The binder covered a patch of egg-white cystatin, a cysteine protease inhibitor, where hydrophobic strand residues lay between two loop regions. One offered an arginine and several polar side chains, and the other a tryptophan.

The target sequence: EEGEGKLPGFPRPMNPNDPGVRRAARFGVYRYNNSSNDIFLFKESRITKAMVQVVRGLKYMLNVEIGRTVCDKRGHSNLDSCDFQKKKKLCYFEVWTIPWLQRVQVLLALCH

The starting binder, a 65-residue minibinder: DEEFMEFIQELIVVFLEDFQEAIKEFEKNPNSKEKEELFKELIEILKRFLEFIISLIKLYEKEQQ

The predicted pose of the binder on its target:
Amino acid sequence: EEGEGKLPGFPRPMNPNDPGVRRAARFGVYRYNNSSNDIFLFKESRITKAMVQVVRGLKYMLNVEIGRTVCDKRGHSNLDSCDFQKKKKLCYFEVWTIPWLQRVQVLLALCH
Amino acid sequence: DEEFMEFIQELIVVFLEDFQEAIKEFEKNPNSKEKEELFKELIEILKRFLEFIISLIKLYEKEQQ
């Protein structure tokens, strides 16, 4: 049956320190910055929960605290080197990735 | 751990499906120069998958001490 092998796996907890989790969170941050009205870049400050689901790749489901940084959006700053300001937001990201094909898609980015 | 092994098995299945499709595209291409480039891509895909799996195993082992 052609449909049998296409069921996704069940969501599983993942270590927030996993490099794939951290990378996925950063892509969520890129998506947020691209659509934000703020003149400063935000950066992930803490990943509070991470789930992963095997689909046609990996779907990460992440609860991420992001913080406003001192880096201007129009600059060419490396986000890793940007110091935090006080403003924080709580976000939920869904990020689909296929590491062996080097493909990433942010499916959902909800911040408040 | 049984859950970790199941996770790895699911990843292997998904990878093999992707890799099989990549092999089919390689076999269909009549252009020898394009086939050479596709072969290099197949090797890189396999390398990246293995690196990804190894990184998961290393993290798992670190958590087990």

All structures and binding changes here came from computer prediction, not laboratory measurement.

In the binder's first helix, F7, L11 and V14 lay across the strands, E3 and E10 formed salt bridges with target R12, and D18 hydrogen-bonded to target W100. In its second helix, I45, R48, F49 and F52 gathered around W100, while L59 and E63 reached target D18 and N15, respectively. Each step made substitutions in the current lead, initially this starting binder.

## Step 1: E6D/R48I/L56Q

The predicted call on E6D/R48I/L56Q was far worse. Binder R48 had hydrogen-bonded to the backbone of target W100, which isoleucine's side chain cannot do, whereas E6 and L56 had only grazed the target. The variant could not be placed reliably, so R48I was merely the likeliest suspect.

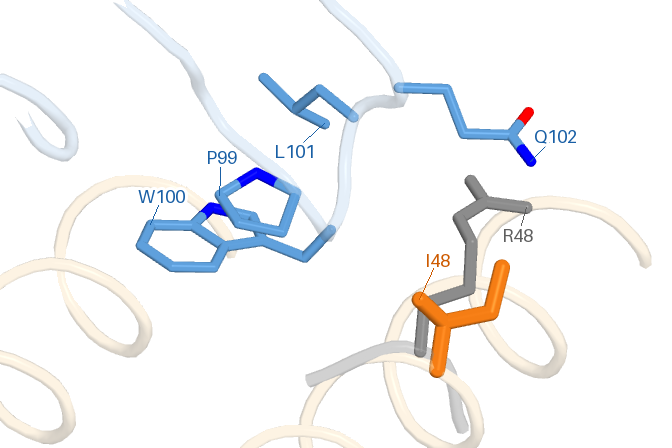
R48I, overlaid on the earlier pose near target W100 and Q102, with the old side chain gray, the new one orange and target residues blue. These views use one predicted model apiece and draw its polar contacts as dashes; the text counts only contacts that most of the models share.

## Step 2: E3M/F7L/F15Y

With E3M/F7L/F15Y, the binder likely ranked below the current lead. Methionine still touched target R12 but lost the salt bridge and backbone hydrogen bond. Leucine kept only R12 from the broad footprint of binder F7, while tyrosine preserved the contact with target W100. New contacts from binder L56 and L59 apparently did not compensate.

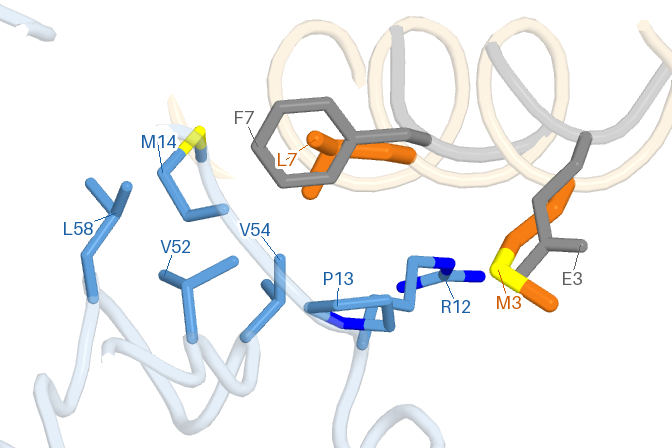
F7L and E3M beside target R12, M14, V52, V54 and L58.

## Step 3: F7L

Once F7L was introduced alone, the predicted interaction weakened. The ring had spanned target R12, M14, V52, V54 and L58; leucine only brushed R12 and V54, and binder E3 lost its hydrogen bond to the R12 backbone. Hydrophobicity without the ring's reach seemed insufficient.

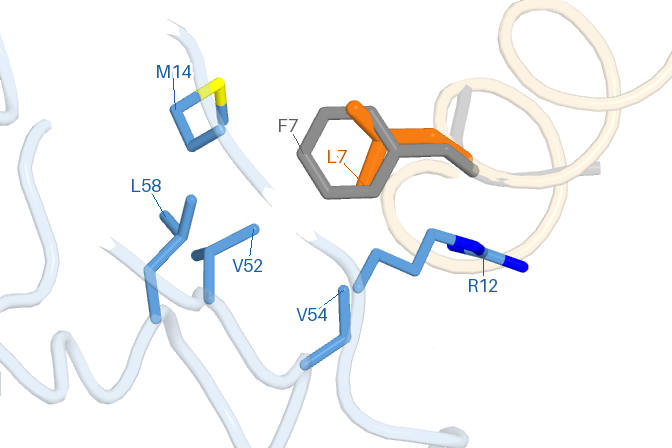
F7L beside target R12, M14, V52, V54 and L58.

## Step 4: E10P/V14I/F52L

For E10P/V14I/F52L, the computed call was worse. Proline removed the salt bridge to target R12 and may have distorted the helix, since it lacks a backbone NH. Isoleucine lost target V54, and binder F7 lost target L58, although leucine kept the partners of F52. No single cause was isolated.

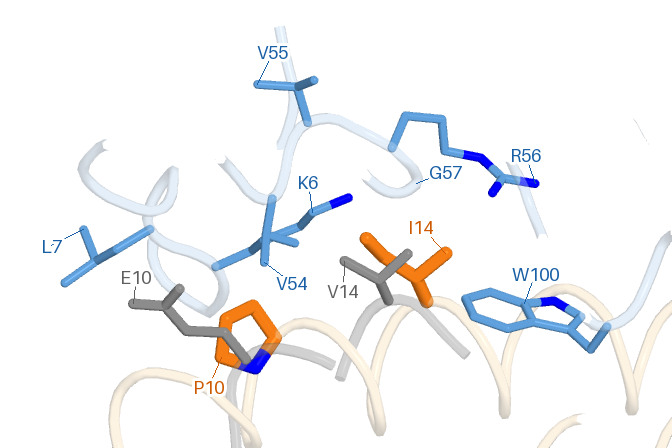
V14I and E10P near target L7, V54, R56 and W100.

## Step 5: E3R/R48D/L59F

With E3R/R48D/L59F, the binder likely ranked far below the current lead, and no dependable pose emerged. E3R put a positive charge near target R12, and R48D removed the hydrogen-bond donor to the W100 backbone. Either could have hurt, leaving the effect of L59F, beside target D18, unknown.

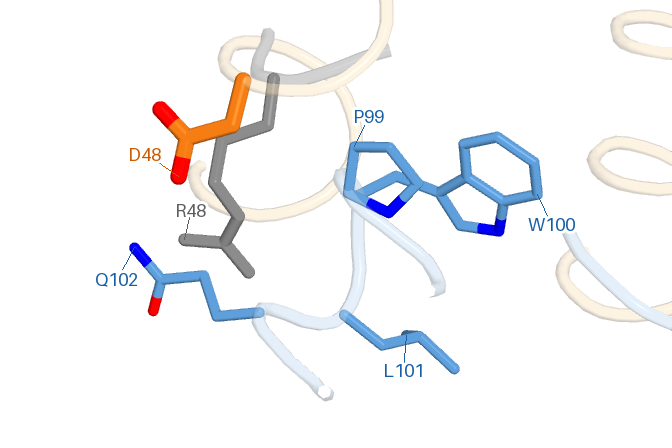
R48D, overlaid on the earlier pose near target W100 and Q102.

## Step 6: E10D/R48Y/F49Y

Once E10D/R48Y/F49Y was introduced, the modelled interaction weakened greatly. The binder adopted a different pose: both tyrosines met target M51 instead of W100, and the shorter acid left R12 to skim target L110. These changes looked conservative in part, yet together they failed to preserve the original arrangement.

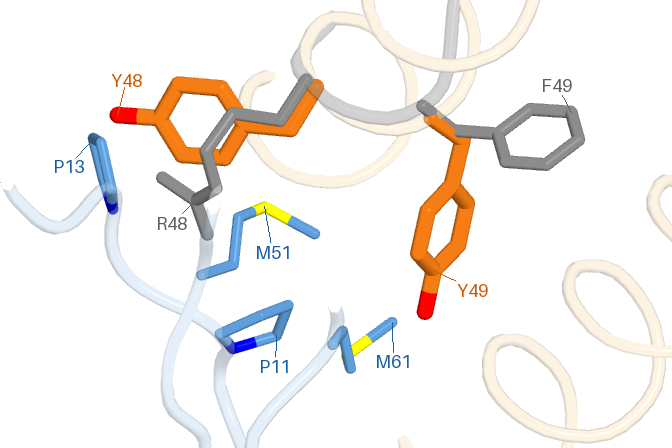
R48Y and F49Y near target P13 and M51, with the old binder overlaid on the new pose.

## Step 7: F7M/E10V/D18A

The prediction for F7M/E10V/D18A was far worse, with no trustworthy placement. The first helix gave up its ring over the strands, an acid paired with target R12 and its hydrogen-bond acceptor for target W100. Their separate costs could not be read.

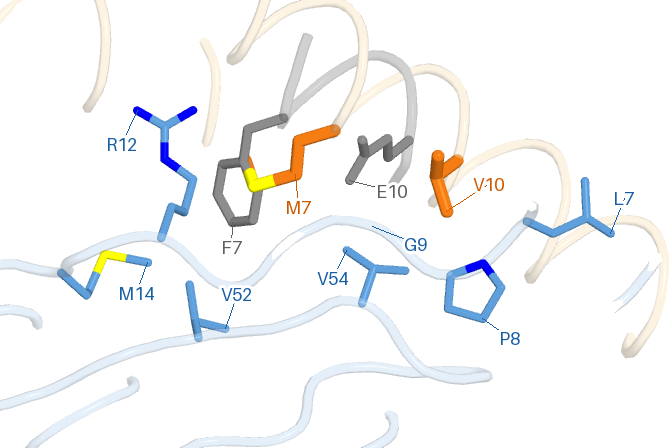
F7M and E10V near target R12, M14, V52 and V54.

## Step 8: E10K/I45L/R48A

With E10K/I45L/R48A, the binder likely fell far below the current lead. Its pose was uncertain, but lysine plausibly repelled target R12, and alanine could not reach the W100 backbone as arginine had. I45L also reshaped a side chain that had rested against target W100 and L101.

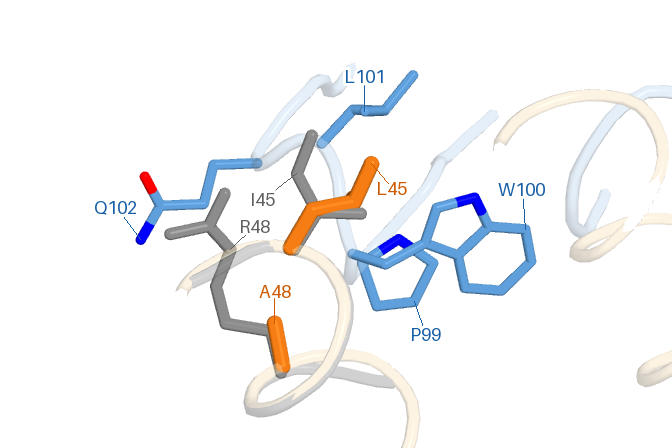
R48A and I45L, overlaid on the earlier pose near target W100, L101 and Q102.

## Step 9: E17D

Once E17D was introduced, the predicted interaction strengthened, and this variant became the current lead. Glutamate had grazed target G5, while aspartate found no consistent partner. Elsewhere, binder L59 gained target N15 and binder E3 lost its hydrogen bond to the R12 backbone. These contacts did not clearly explain the gain.

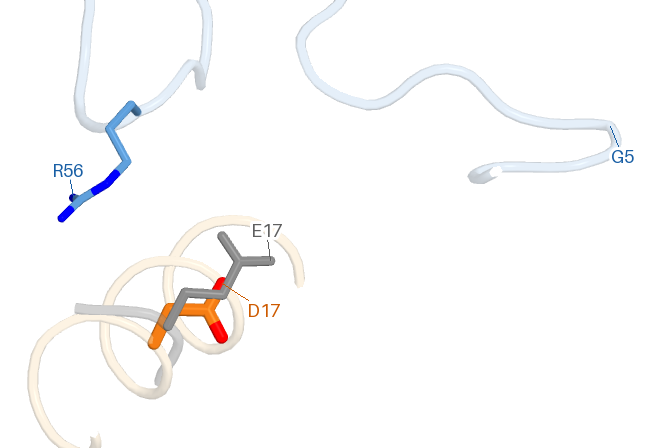
E17D near target G5 and R56.

## Step 10: E10V

E10V drew a far worse predicted call. Valine kept target V54 but lost P8 and the salt bridge to R12. Farther along, binder V14 and D18 lost their contacts with target W100. The glutamate probably helped hold the whole helix in position.

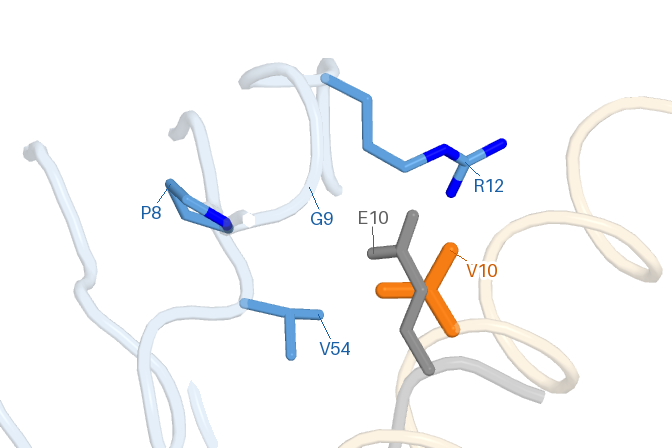
E10V beside target P8, R12 and V54.

## Step 11: E3A/R48L/L59F

With E3A/R48L/L59F, the binder likely ranked far below the current lead and had no reliable pose. Binder E3 was by then only a marginal contact, and L59F enlarged a side chain beside target N15 and D18. Suspicion fell again on losing the hydrogen bond from binder R48, though that remained an inference.

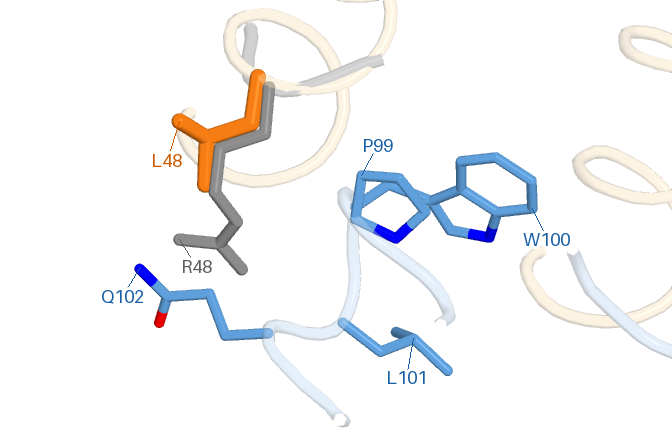
R48L, overlaid on the earlier pose near target W100 and Q102.

## Step 12: V14I/D18L/L56V

Once V14I/D18L/L56V was introduced, the computed interaction weakened sharply, leaving the placement unresolved. Leucine could not accept the hydrogen bond from target W100, and isoleucine added bulk beside that same ring. Binder L56 had been peripheral, so the first two substitutions seemed likelier causes.

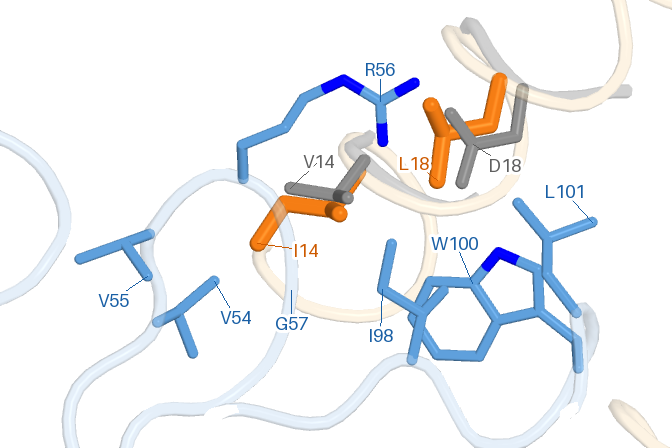
V14I and D18L, overlaid on the earlier pose near target V54, R56 and W100.

## Step 13: L59K

For L59K, the predicted call was worse. Leucine had lain against target N15 and D18; lysine formed a salt bridge with that aspartate and touched P19. However, binder E63 lost its hydrogen bond to target N15, and binder D18 lost its bond to W100. An exposed ion pair apparently could not repay those losses.

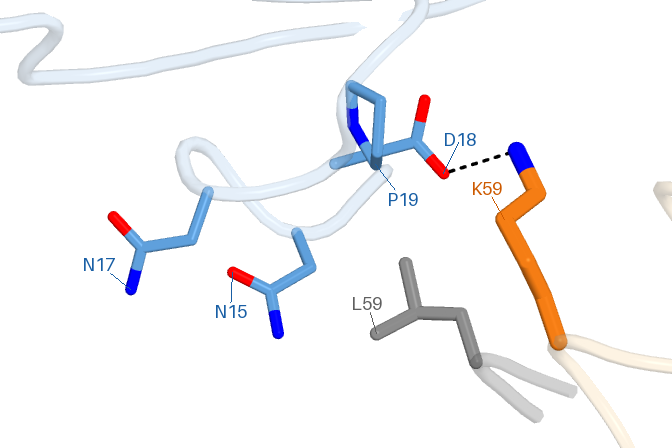
L59K beside target N15, N17, D18 and P19.

## Step 14: I45F

With I45F, the binder likely ranked far below the current lead. Isoleucine had touched target W100 and L101, but phenylalanine kept only L101. The pose shifted, and binder L59 lost target N15, suggesting that the rigid ring did not fit the available space.

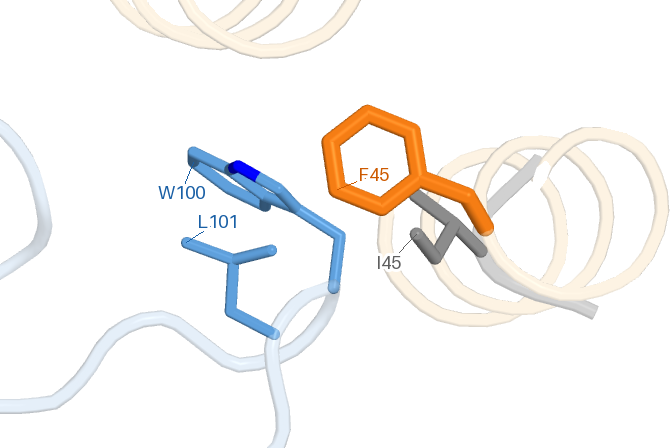
I45F beside target W100 and L101.

## Step 15: E21N/I45F/F52N

Once E21N/I45F/F52N was introduced, the predicted interaction weakened greatly, and no credible pose remained. I45F had already been costly alone. F52N additionally put a small polar group where a ring had covered target L58, P99 and W100, while binder E21 had no regular partner to lose.

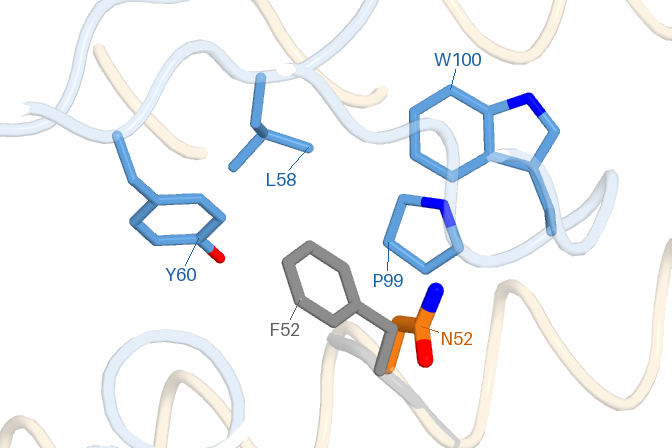
F52N, overlaid on the earlier pose near target L58, P99 and W100.

## Step 16: F7Y/F15I/D18G

The computed call on F7Y/F15I/D18G was far worse, and the binder could not be positioned with confidence. Tyrosine brought a hydroxyl to a largely hydrophobic patch, and isoleucine replaced a ring touching target W100. Glycine removed the hydrogen bond to W100 and may have loosened the helix.

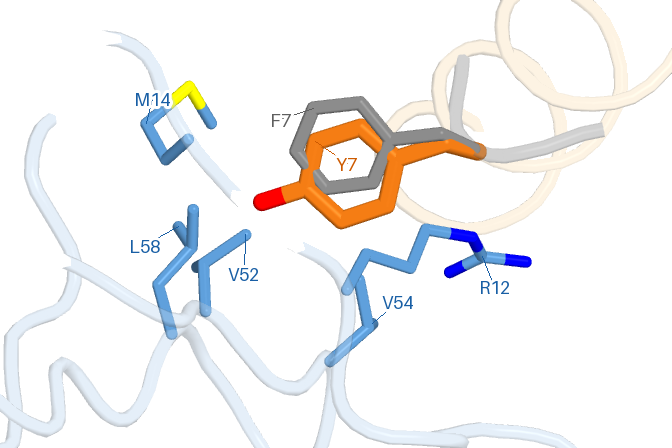
F7Y, overlaid on the earlier pose near target R12, M14, V52, V54 and L58.

## Step 17: D18L

With D18L alone, the binder likely ranked far below the current lead. Leucine leaned against target R56 instead of hydrogen-bonding to W100, and binder L59 lost target N15. Despite added contacts from binder E3 and V14, the result suggested that this position needed a polar group, perhaps specifically an acid.

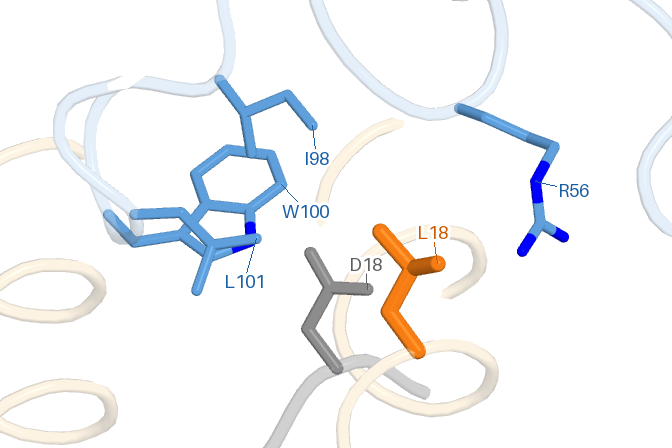
D18L beside target R56 and W100.

## Step 18: F7L/D18S/E36A

Once F7L/D18S/E36A was introduced, the modelled interaction weakened greatly. Leucine again kept only target R12. Serine preserved the hydrogen bond to W100, binder D17 gained target K6, and binder position 36 stayed clear of the target. F7L probably contributed, but losing the charge at binder position 18 may also have mattered.

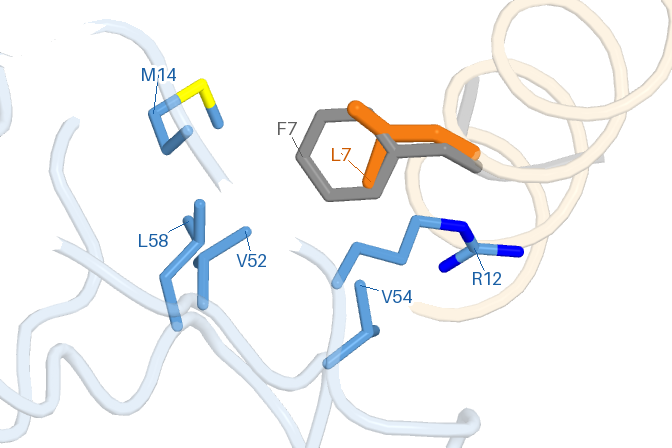
F7L near target R12, M14, V52, V54 and L58.

## Step 19: V13N/I45M/L59F

The predicted call on V13N/I45M/L59F was better, making it the current lead. Phenylalanine extended leucine's contacts with target N15 and D18 to N17 and P19. Methionine kept L101 but not W100, asparagine brushed target K6, and binder R48 gained a hydrogen bond to Q102. The broader coverage was a plausible benefit, but no substitution could take individual credit. L59F had also appeared in two much poorer variants, both lacking R48.

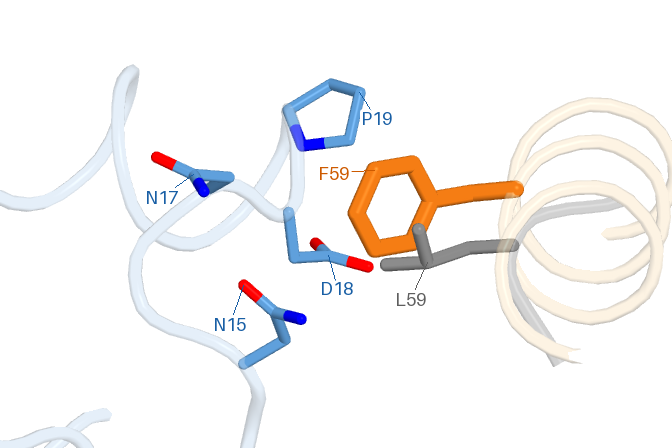
L59F beside target N15, N17, D18 and P19.

## What the predictions favored

The best design carried V13N/E17D/I45M/L59F. It was predicted to bind better than the start, with a confidently modelled interface.

Its sequence: DEEFMEFIQELINVFLDDFQEAIKEFEKNPNSKEKEELFKELIEMLKRFLEFIISLIKFYEKEQQ

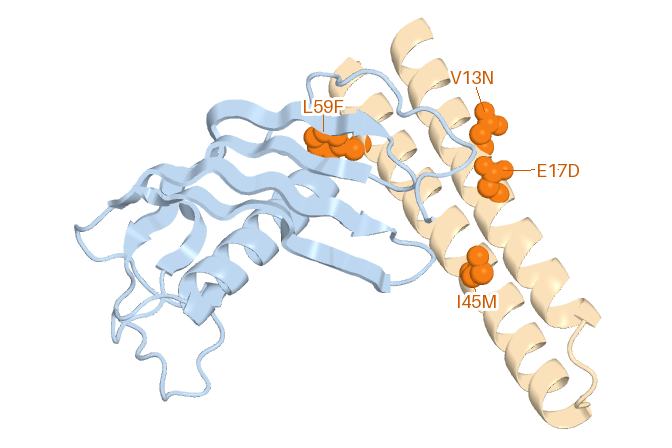
The final complex, with the target pale blue, the binder pale orange and side chains differing from the start shown as orange spheres.

In the binder's first helix, the predictions favored phenylalanine at 7 over the target's strands, glutamate at 10 against target R12, and aspartate at 18 accepting a hydrogen bond from target W100. Single substitutions supported each choice. Aspartate also outperformed glutamate at binder position 17, for unclear reasons. Binder L11, V14, F15, F49 and F52 supplied the surrounding hydrophobic surface, though none was tested alone.

In the second helix, the predictions favored keeping arginine at 48 to bond with the target's W100 backbone and Q102; every variant lacking it fared far worse, always alongside other substitutions. Binder position 45 accommodated an isoleucine or a flexible methionine beside target L101, and position 59 suited a leucine or phenylalanine against target N15 and D18. The predictions argued against shrinking binder F7, replacing the acids at 10 and 18 with hydrophobic groups, and placing phenylalanine at 45 or lysine at 59.